Design review of a minibinder against a nuclease domain-containing protein

A tryptophan on a β-strand was the most distinctive residue of this site, lying among tyrosines and phenylalanines with several acidic side chains nearby. The target was the Phage-Barnase-EndoU-ColicinE5/D-RelE like nuclease 3 domain-containing protein, possibly just one domain of it, and the binder was a 63-residue minibinder. All structures and binding changes described here were computed, not measured.

Target sequence: MNKITAAGYDPLIKRDGNVFNKYGEPLADSREVAELLSVDHSRLVEDIYDLEVPDDIYFANFTPDFVREGRKFIWVFYMTHIGYDLLVRKYRKKPVRCREGVAKRDTVEGGVP

Starting binder: SERGARRAWKRIRKAAERERASGKRSEAIDDAIERYRALFERYPEVFGPGNPMVNEAVRFLRQ

Structure prediction before any mutation:
């Protein structure tokens, strides 16, 4: 066993307040996503736990972390743009033609494969 | 938070067991195992020293 307990063996990369996967893709913090979607963060985290997608897709797009807030650690997820799209589809049960006008954001919906 | 980690680990463990049984090996699930192992070792004040999930994760990675 290699005794790598530091972040160097961790596939998650943290630099300058930003988080990336090992491919260099920036990841969105579930706390910021919860604010964007106007949902309670702990509720969003539970929805991520129970997200019904194939496991290989799930683990490729959602990465957990503990983050310090004051004296406590809270559980968060970092997600790719694909993860975000999968998650928001859960909140929107039927397509609406006006979704481009509601919160049209190039950072999530307009610029990703 | 220990309860949350146990929930998250159960999903990874089942996914890893299914892949090993089928002979498949995905990078995403291996990376998830590595990520959870690193978290369990990095925060012993939350997960406790000698967390059995660490040993389990190491076994999956060695297969």
């Amino acid at each position: 066993m290699n005794k790598i307990t530091a972040a160097g063996y961790d596939p998650l990369i943290k630099r300058d307040g930003n988080v990336f996967n090992k491919y260099g893709e920036p990841l969105a913090d579930s706390r910021e996503v919860a604010e964007l979607l106007s949902v309670d963060h702990s509720r969003l985290v539970e929805d991520i736990y129970d997200l019904e997608v194939p496991d290989d897709i799930y683990f490729a797009n959602f990465t957990p972390d503990f983050v310090r807030e004051g004296r406590k650690f809270i559980w968060v997820f970092y997600m790719t743009h694909i993860g975000y799209d999968l998650l928001v589809r859960k909140y929107r049960k039927k397509p609406v033609r006006c979704r481009e006008g509601v919160a049209k954001r190039d950072t999530v919906e307009g610029g990703v494969p | 938070s220990e309860r949350g980690a146990r929930r998250a680990w159960k999903r990874i463990r089942k996914a890893a067991e299914r892949e090993r049984a089928s002979g498949k090996r995905s990078e995403a699930i291996d990376d998830a195992i590595e990520r959870y192992r690193a978290l369990f070792e990095r925060y012993p004040e939350v997960f406790g020293p000698g967390n059995p999930m660490v040993n389990e994760a190491v076994r999956f990675l060695r297969q």

Two binder helices formed the starting interface. Helix 1 lay against target Y49, F59 and W75, with binder R7 and R11 pairing with target D50 and D55. Helix 2 ran from target K22 and Y23, past F59 and P64, to F66 and F73.

Step 1 made the substitution D31->E in helix 2, and with it the binder was expected to bind just as tightly. Both acids formed a salt bridge with target K22, suggesting that the flexible lysine could accommodate either length. Binder R35 also gained contact with target P64, to no evident benefit, and the starting design was retained.

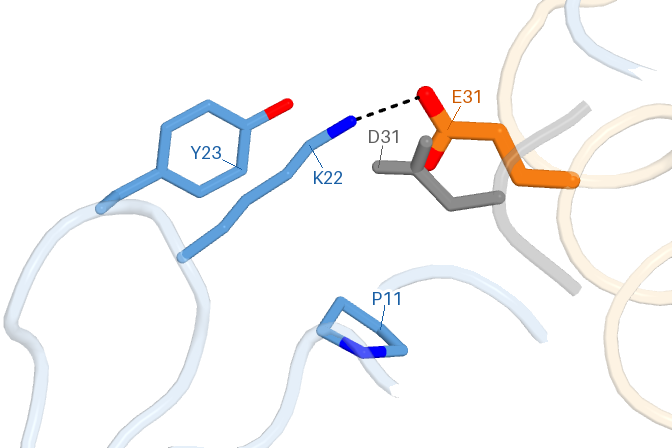
D31->E, with the old side chain in gray, the new one in orange, and target P11, K22 and Y23 in blue. Throughout, dashed lines are the polar contacts of just the one model drawn; some don't hold up in repeat predictions, and the text doesn't count them.

Given F47->Q in step 2, the variant was expected to fall far short of the starting design in binding the target. Binder F47, in helix 2, had rested against target F66, whereas the glutamine variant could not be placed reliably on the target. A polar amide was probably a poor replacement for a ring on this aromatic surface.

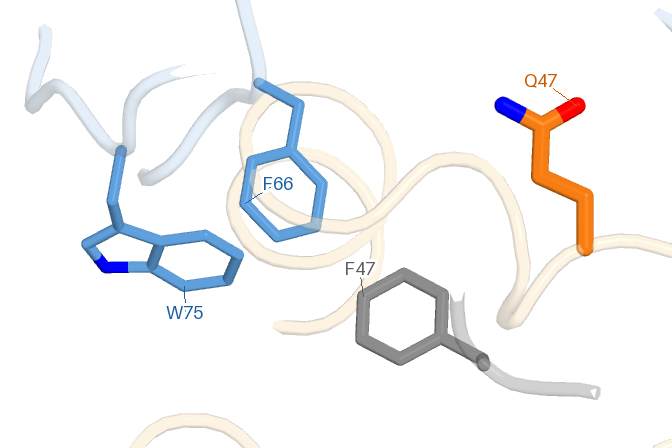
F47->Q laid onto the earlier design's pose, with target F66 and W75.

When Y43->K was applied in step 3, predicted binding dropped sharply. The tyrosine, a turn before binder F47, had packed against target F66 and F73, and with lysine no dependable binding mode emerged. This patch appeared to suit a broad ring much better than a flexible, charged chain.

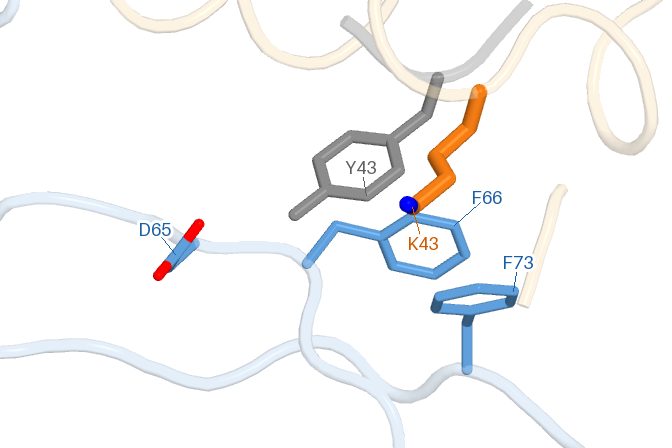
Y43->K beside target D65, F66 and F73.

The computation for step 4, E27->D, gave weaker binding. Binder E27, early in helix 2, had donated its reach to a hydrogen bond with target Y23. Aspartate, shorter by one methylene, kept the charge but made no lasting contact with the target, though that alone did not establish the cause.

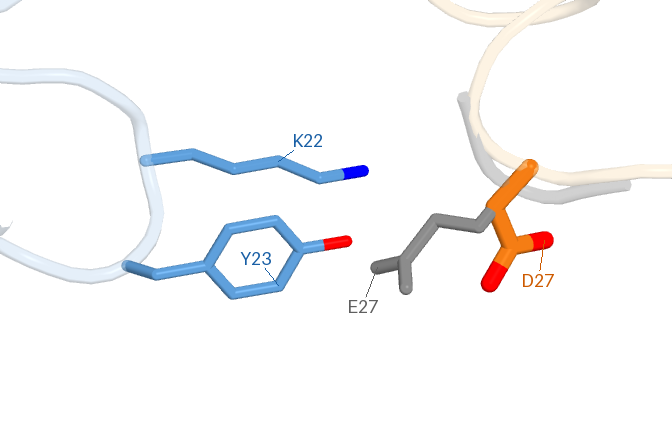
E27->D near target K22 and Y23.

With E27->P in step 5, the binder was expected to bind about as tightly as the starting design, which remained the best design so far. Proline also gave up the hydrogen bond to target Y23, so losing that bond could not by itself explain the aspartate result. Proline is often tolerated near the start of a helix, but the contacts did not reveal why the two replacements differed.

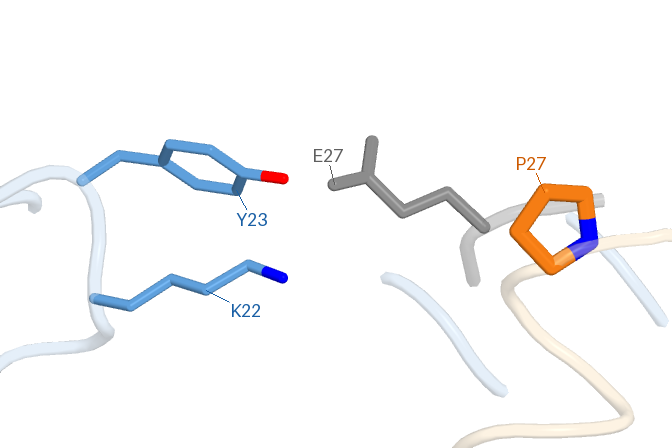
E27->P near target K22 and Y23.

Given D31->M in step 6, the variant was expected to roughly equal the best design so far, and it was not kept. Methionine traded the salt bridge with target K22 for packing against target Y9. Binder E34 lost its own contact with that tyrosine, while binder R35 reached target P64. Either the salt bridge mattered little or the new packing made up for it.

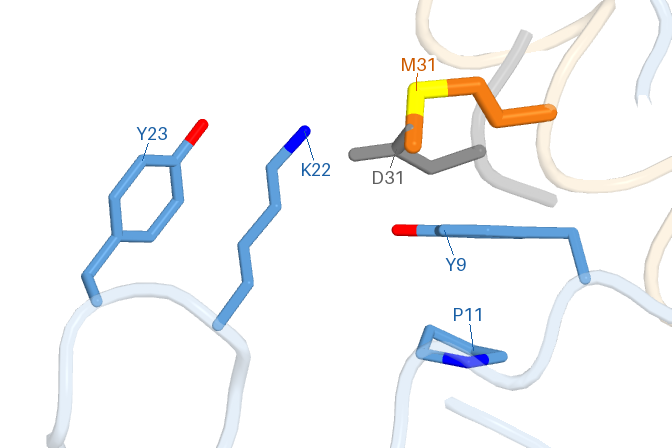
D31->M among target Y9, P11, K22 and Y23.

When G4->H was applied to helix 1 in step 7, predicted binding went up. Glycine had only grazed target Y49. Histidine packed against target Y49 and W75 and made hydrogen bonds with Y49, including one involving backbone. Elsewhere, binder I29 met target D55 and binder Y36 left target W75. A largely neutral side chain covering these rings plausibly supplied the gain, and replacing glycine may also have steadied the helix. H4 was carried forward.

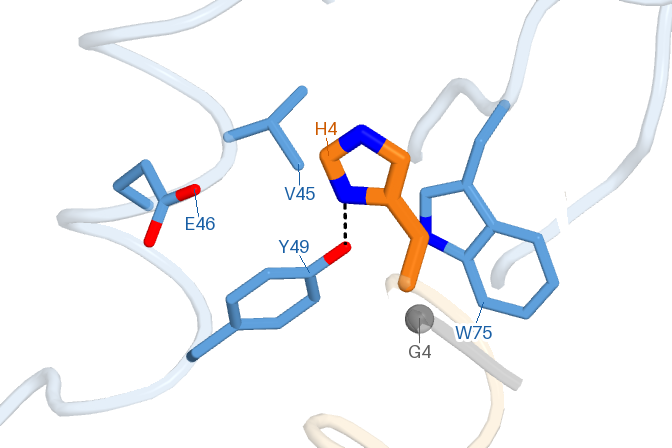
G4->H with target V45, E46, Y49 and W75.

For A8->S in step 8, the computed result was far weaker binding than that of the H4 design. Binder A8, one turn along helix 1, had sat against target Y49, and the serine variant had no well-defined position on the target. Even a small hydroxyl can be costly in a snug nonpolar contact, and serine's lower helix propensity may have added to the cost.

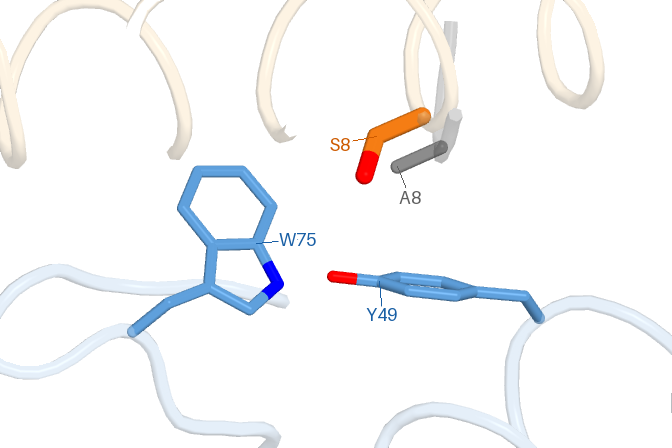
A8->S laid onto the earlier design's pose, with target Y49 and W75.

With R18->D in step 9, the binder was expected to bind much less tightly. In the best design so far, R18 of helix 1 formed a salt bridge with target D55. The variant gave no trustworthy complex, probably because reversing the charge turned attraction to an acidic part of the target into repulsion.

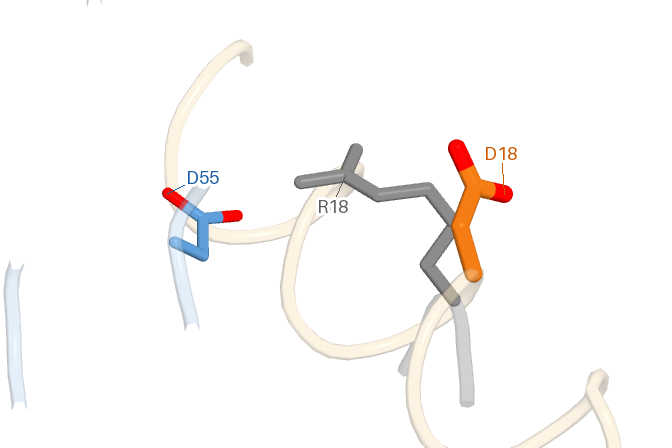
R18->D laid onto the earlier design's pose, with target D55.

Given R37->F in step 10, the variant was expected to bind far more weakly than the best design so far. Binder R37, in helix 2, had no persistent contact with the target, yet replacing it left the binder's placement uncertain. The contacts did not explain this loss.

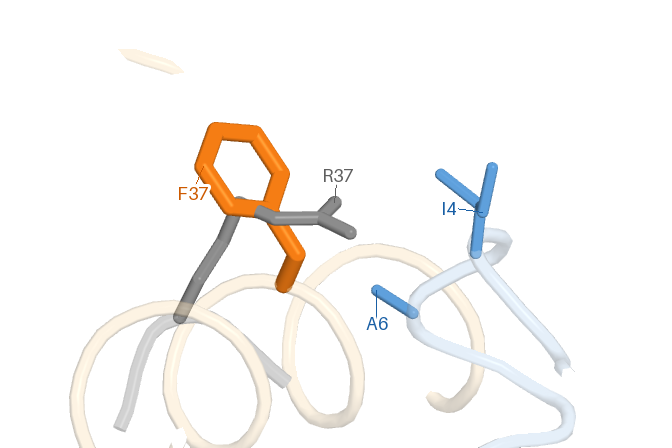
R37->F laid onto the earlier design's pose, with target I4 and A6.

When L39->F was applied in step 11, modelled binding went down. From the middle of helix 2, leucine and phenylalanine both touched target P64, D65, F66 and W75. Since the partners were unchanged, shape was the likelier cause, with the larger, rigid ring fitting less comfortably than branched leucine.

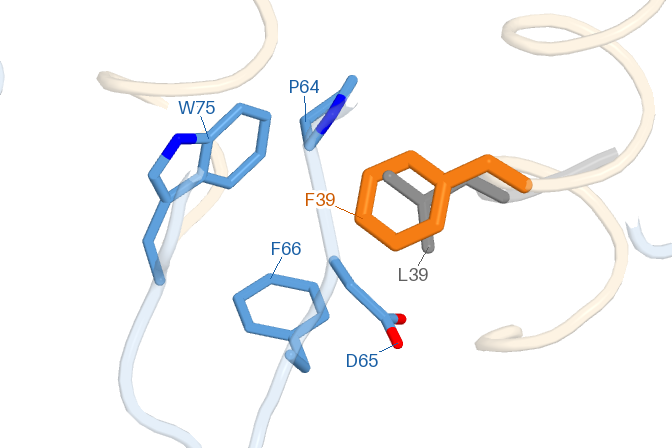
L39->F against target P64, D65, F66 and W75.

The computation for step 12, R37->M, gave much weaker binding. As with phenylalanine, removing an arginine that had no stable target partner left no convincing complex. Two differently shaped hydrophobic residues had now fared alike, suggesting that the arginine's charge or polarity mattered indirectly, perhaps to the binder's own fold.

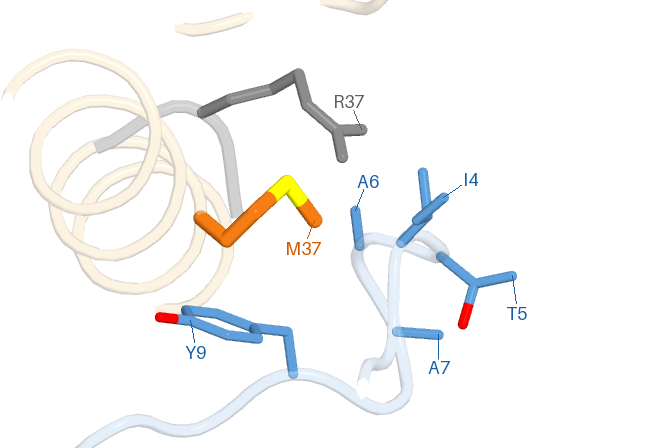
R37->M laid onto the earlier design's pose, with target I4, T5, A6, A7 and Y9.

With H4->E in step 13, the binder was expected to bind far less tightly. Histidine had hydrogen-bonded to target Y49 and covered both Y49 and W75, but the glutamate variant found no reliable seat. A negative charge was probably unwelcome against these rings and so close to target E46.

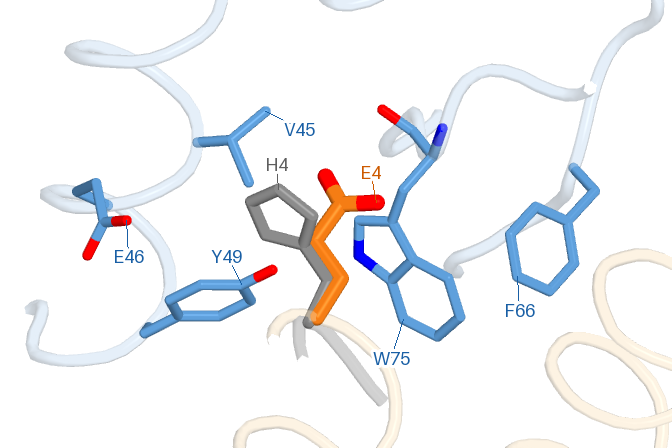
H4->E laid onto the earlier design's pose, with target V45, E46, Y49, F66 and W75.

Given H4->L in step 14, the variant was expected to roughly match the best design so far, so histidine stayed. Leucine kept the packing against target Y49 and W75 without the hydrogen bonds. Further away, binder E27 engaged target K22 and Y23, and binder A28 touched target A60. Covering the rings seemed more important than hydrogen bonding here, although those distant gains may have compensated.

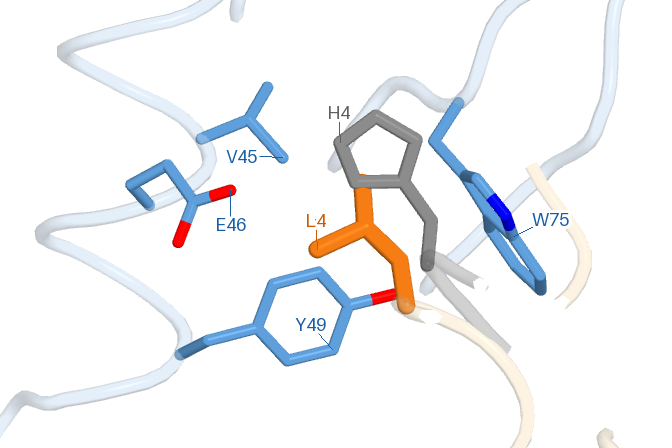
H4->L with target V45, E46, Y49 and W75.

When P44->L was applied in step 15, predicted binding rose greatly. Neither residue made sustained contact with the target. Proline lacks a backbone amide hydrogen and strains a helix, so leucine may have stabilized the part of helix 2 that presents binder Y43, V46 and F47. Contacts also shifted at a distance: binder A15 met target F59, binder E27 hydrogen-bonded to target Y23, and binder A28 touched target A60. Meanwhile binder R11 lost its links to target D55 and the V53 backbone, and binder I29 left target F59. L44 was carried forward alongside H4.

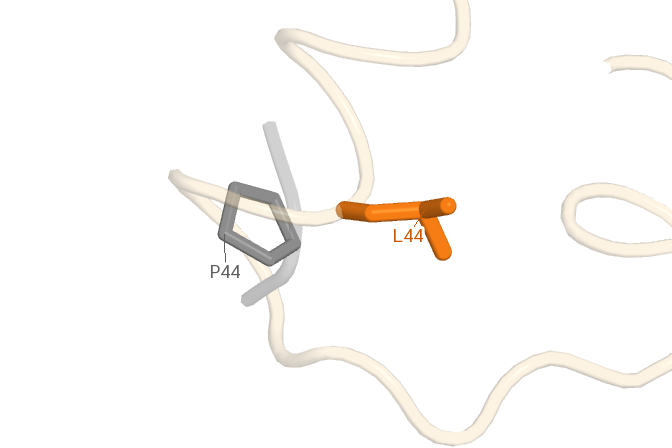
P44->L, with no target residue close enough to be drawn.

For I12->Y in step 16, the computed result was far weaker binding than that of the design carrying H4 and L44. Both side chains packed from helix 1 against target F59, so no lost partner accounted for the drop. Tyrosine's bulk or its hydroxyl may have been a poor match for the space that isoleucine filled.

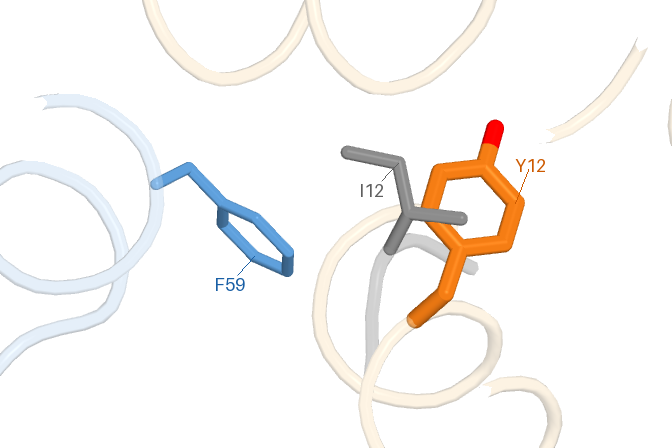
I12->Y against target F59.

With H4->Q in step 17, the binder was expected to bind about as tightly, and histidine was again retained. Glutamine kept the backbone hydrogen bond with target Y49 and the contact with target W75, while exchanging packing against Y49 for a hydrogen bond to target E46. Its contrast with the similarly sized glutamate, though tested on a different background, pointed to charge as the problem in step 13.

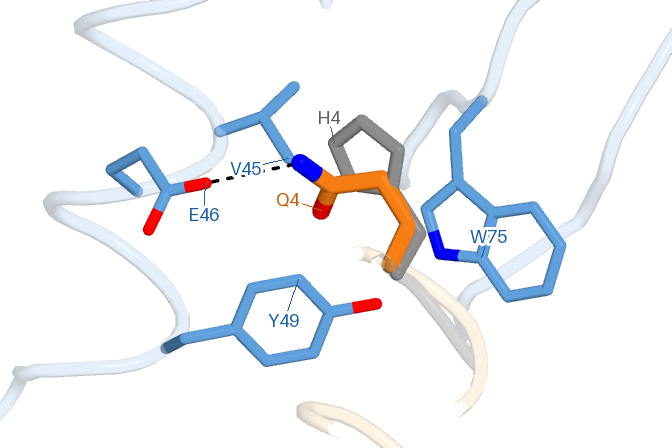
H4->Q with target V45, E46, Y49 and W75.

Given R42->K in step 18, the variant was expected to bind about as well as the best design so far, and arginine stayed. At this helix 2 position, lysine preserved the salt bridge with target D65, the hydrogen bond to the backbone of target F66 and the packing against that residue. A close approach to the like-charged target K14 disappeared without evident benefit. Either long, positive side chain appeared to serve.

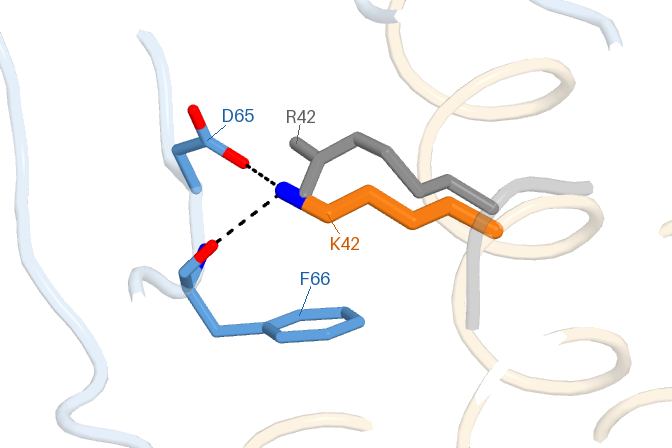
R42->K beside target D65 and F66.

The best design overall was the one from step 15, combining G4->H and P44->L. It was predicted to bind far better than the starting design, with a confidently modelled interface.

Final binder: SERHARRAWKRIRKAAERERASGKRSEAIDDAIERYRALFERYLEVFGPGNPMVNEAVRFLRQ

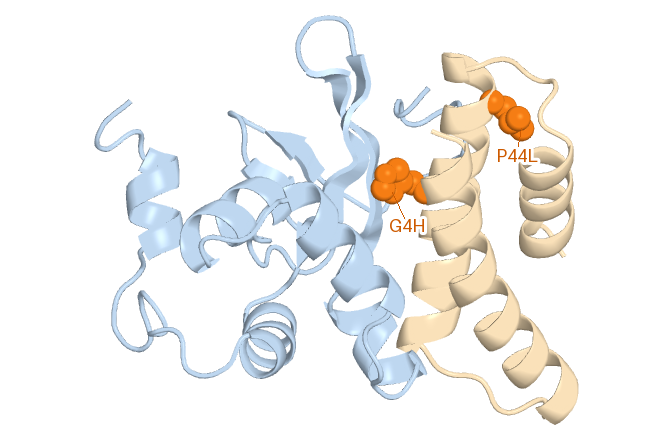
The whole final complex, with the target in pale blue, the binder in pale orange, and the side chains from G4->H and P44->L as orange spheres.

Overall, the predictions favored a binder that covered the target's aromatic residues with closely fitting side chains. Against target Y49 and W75, binder position 4 did better with histidine than glycine and accepted leucine or glutamine, but not glutamate, while position 8 preferred alanine to serine. Isoleucine at binder position 12 suited target F59, and leucine at 39 suited the surface around target P64 and W75; larger aromatics were disfavored at both. Against target F66 and F73, by contrast, the rings of binder Y43 and F47 were strongly preferred to the charged or polar replacements tried.

Around that core, the predictions favored positive charge facing the target's acids, with arginine at binder position 18 for target D55 and arginine or lysine at 42 for target D65. Binder R7 and R11 also lay in the interface but were never varied. Binder positions 27 and 31 were more permissive, apart from aspartate at 27. Away from direct contact, the predictions favored keeping binder R37 over a hydrophobic replacement, and leucine over a helix-breaking proline at position 44.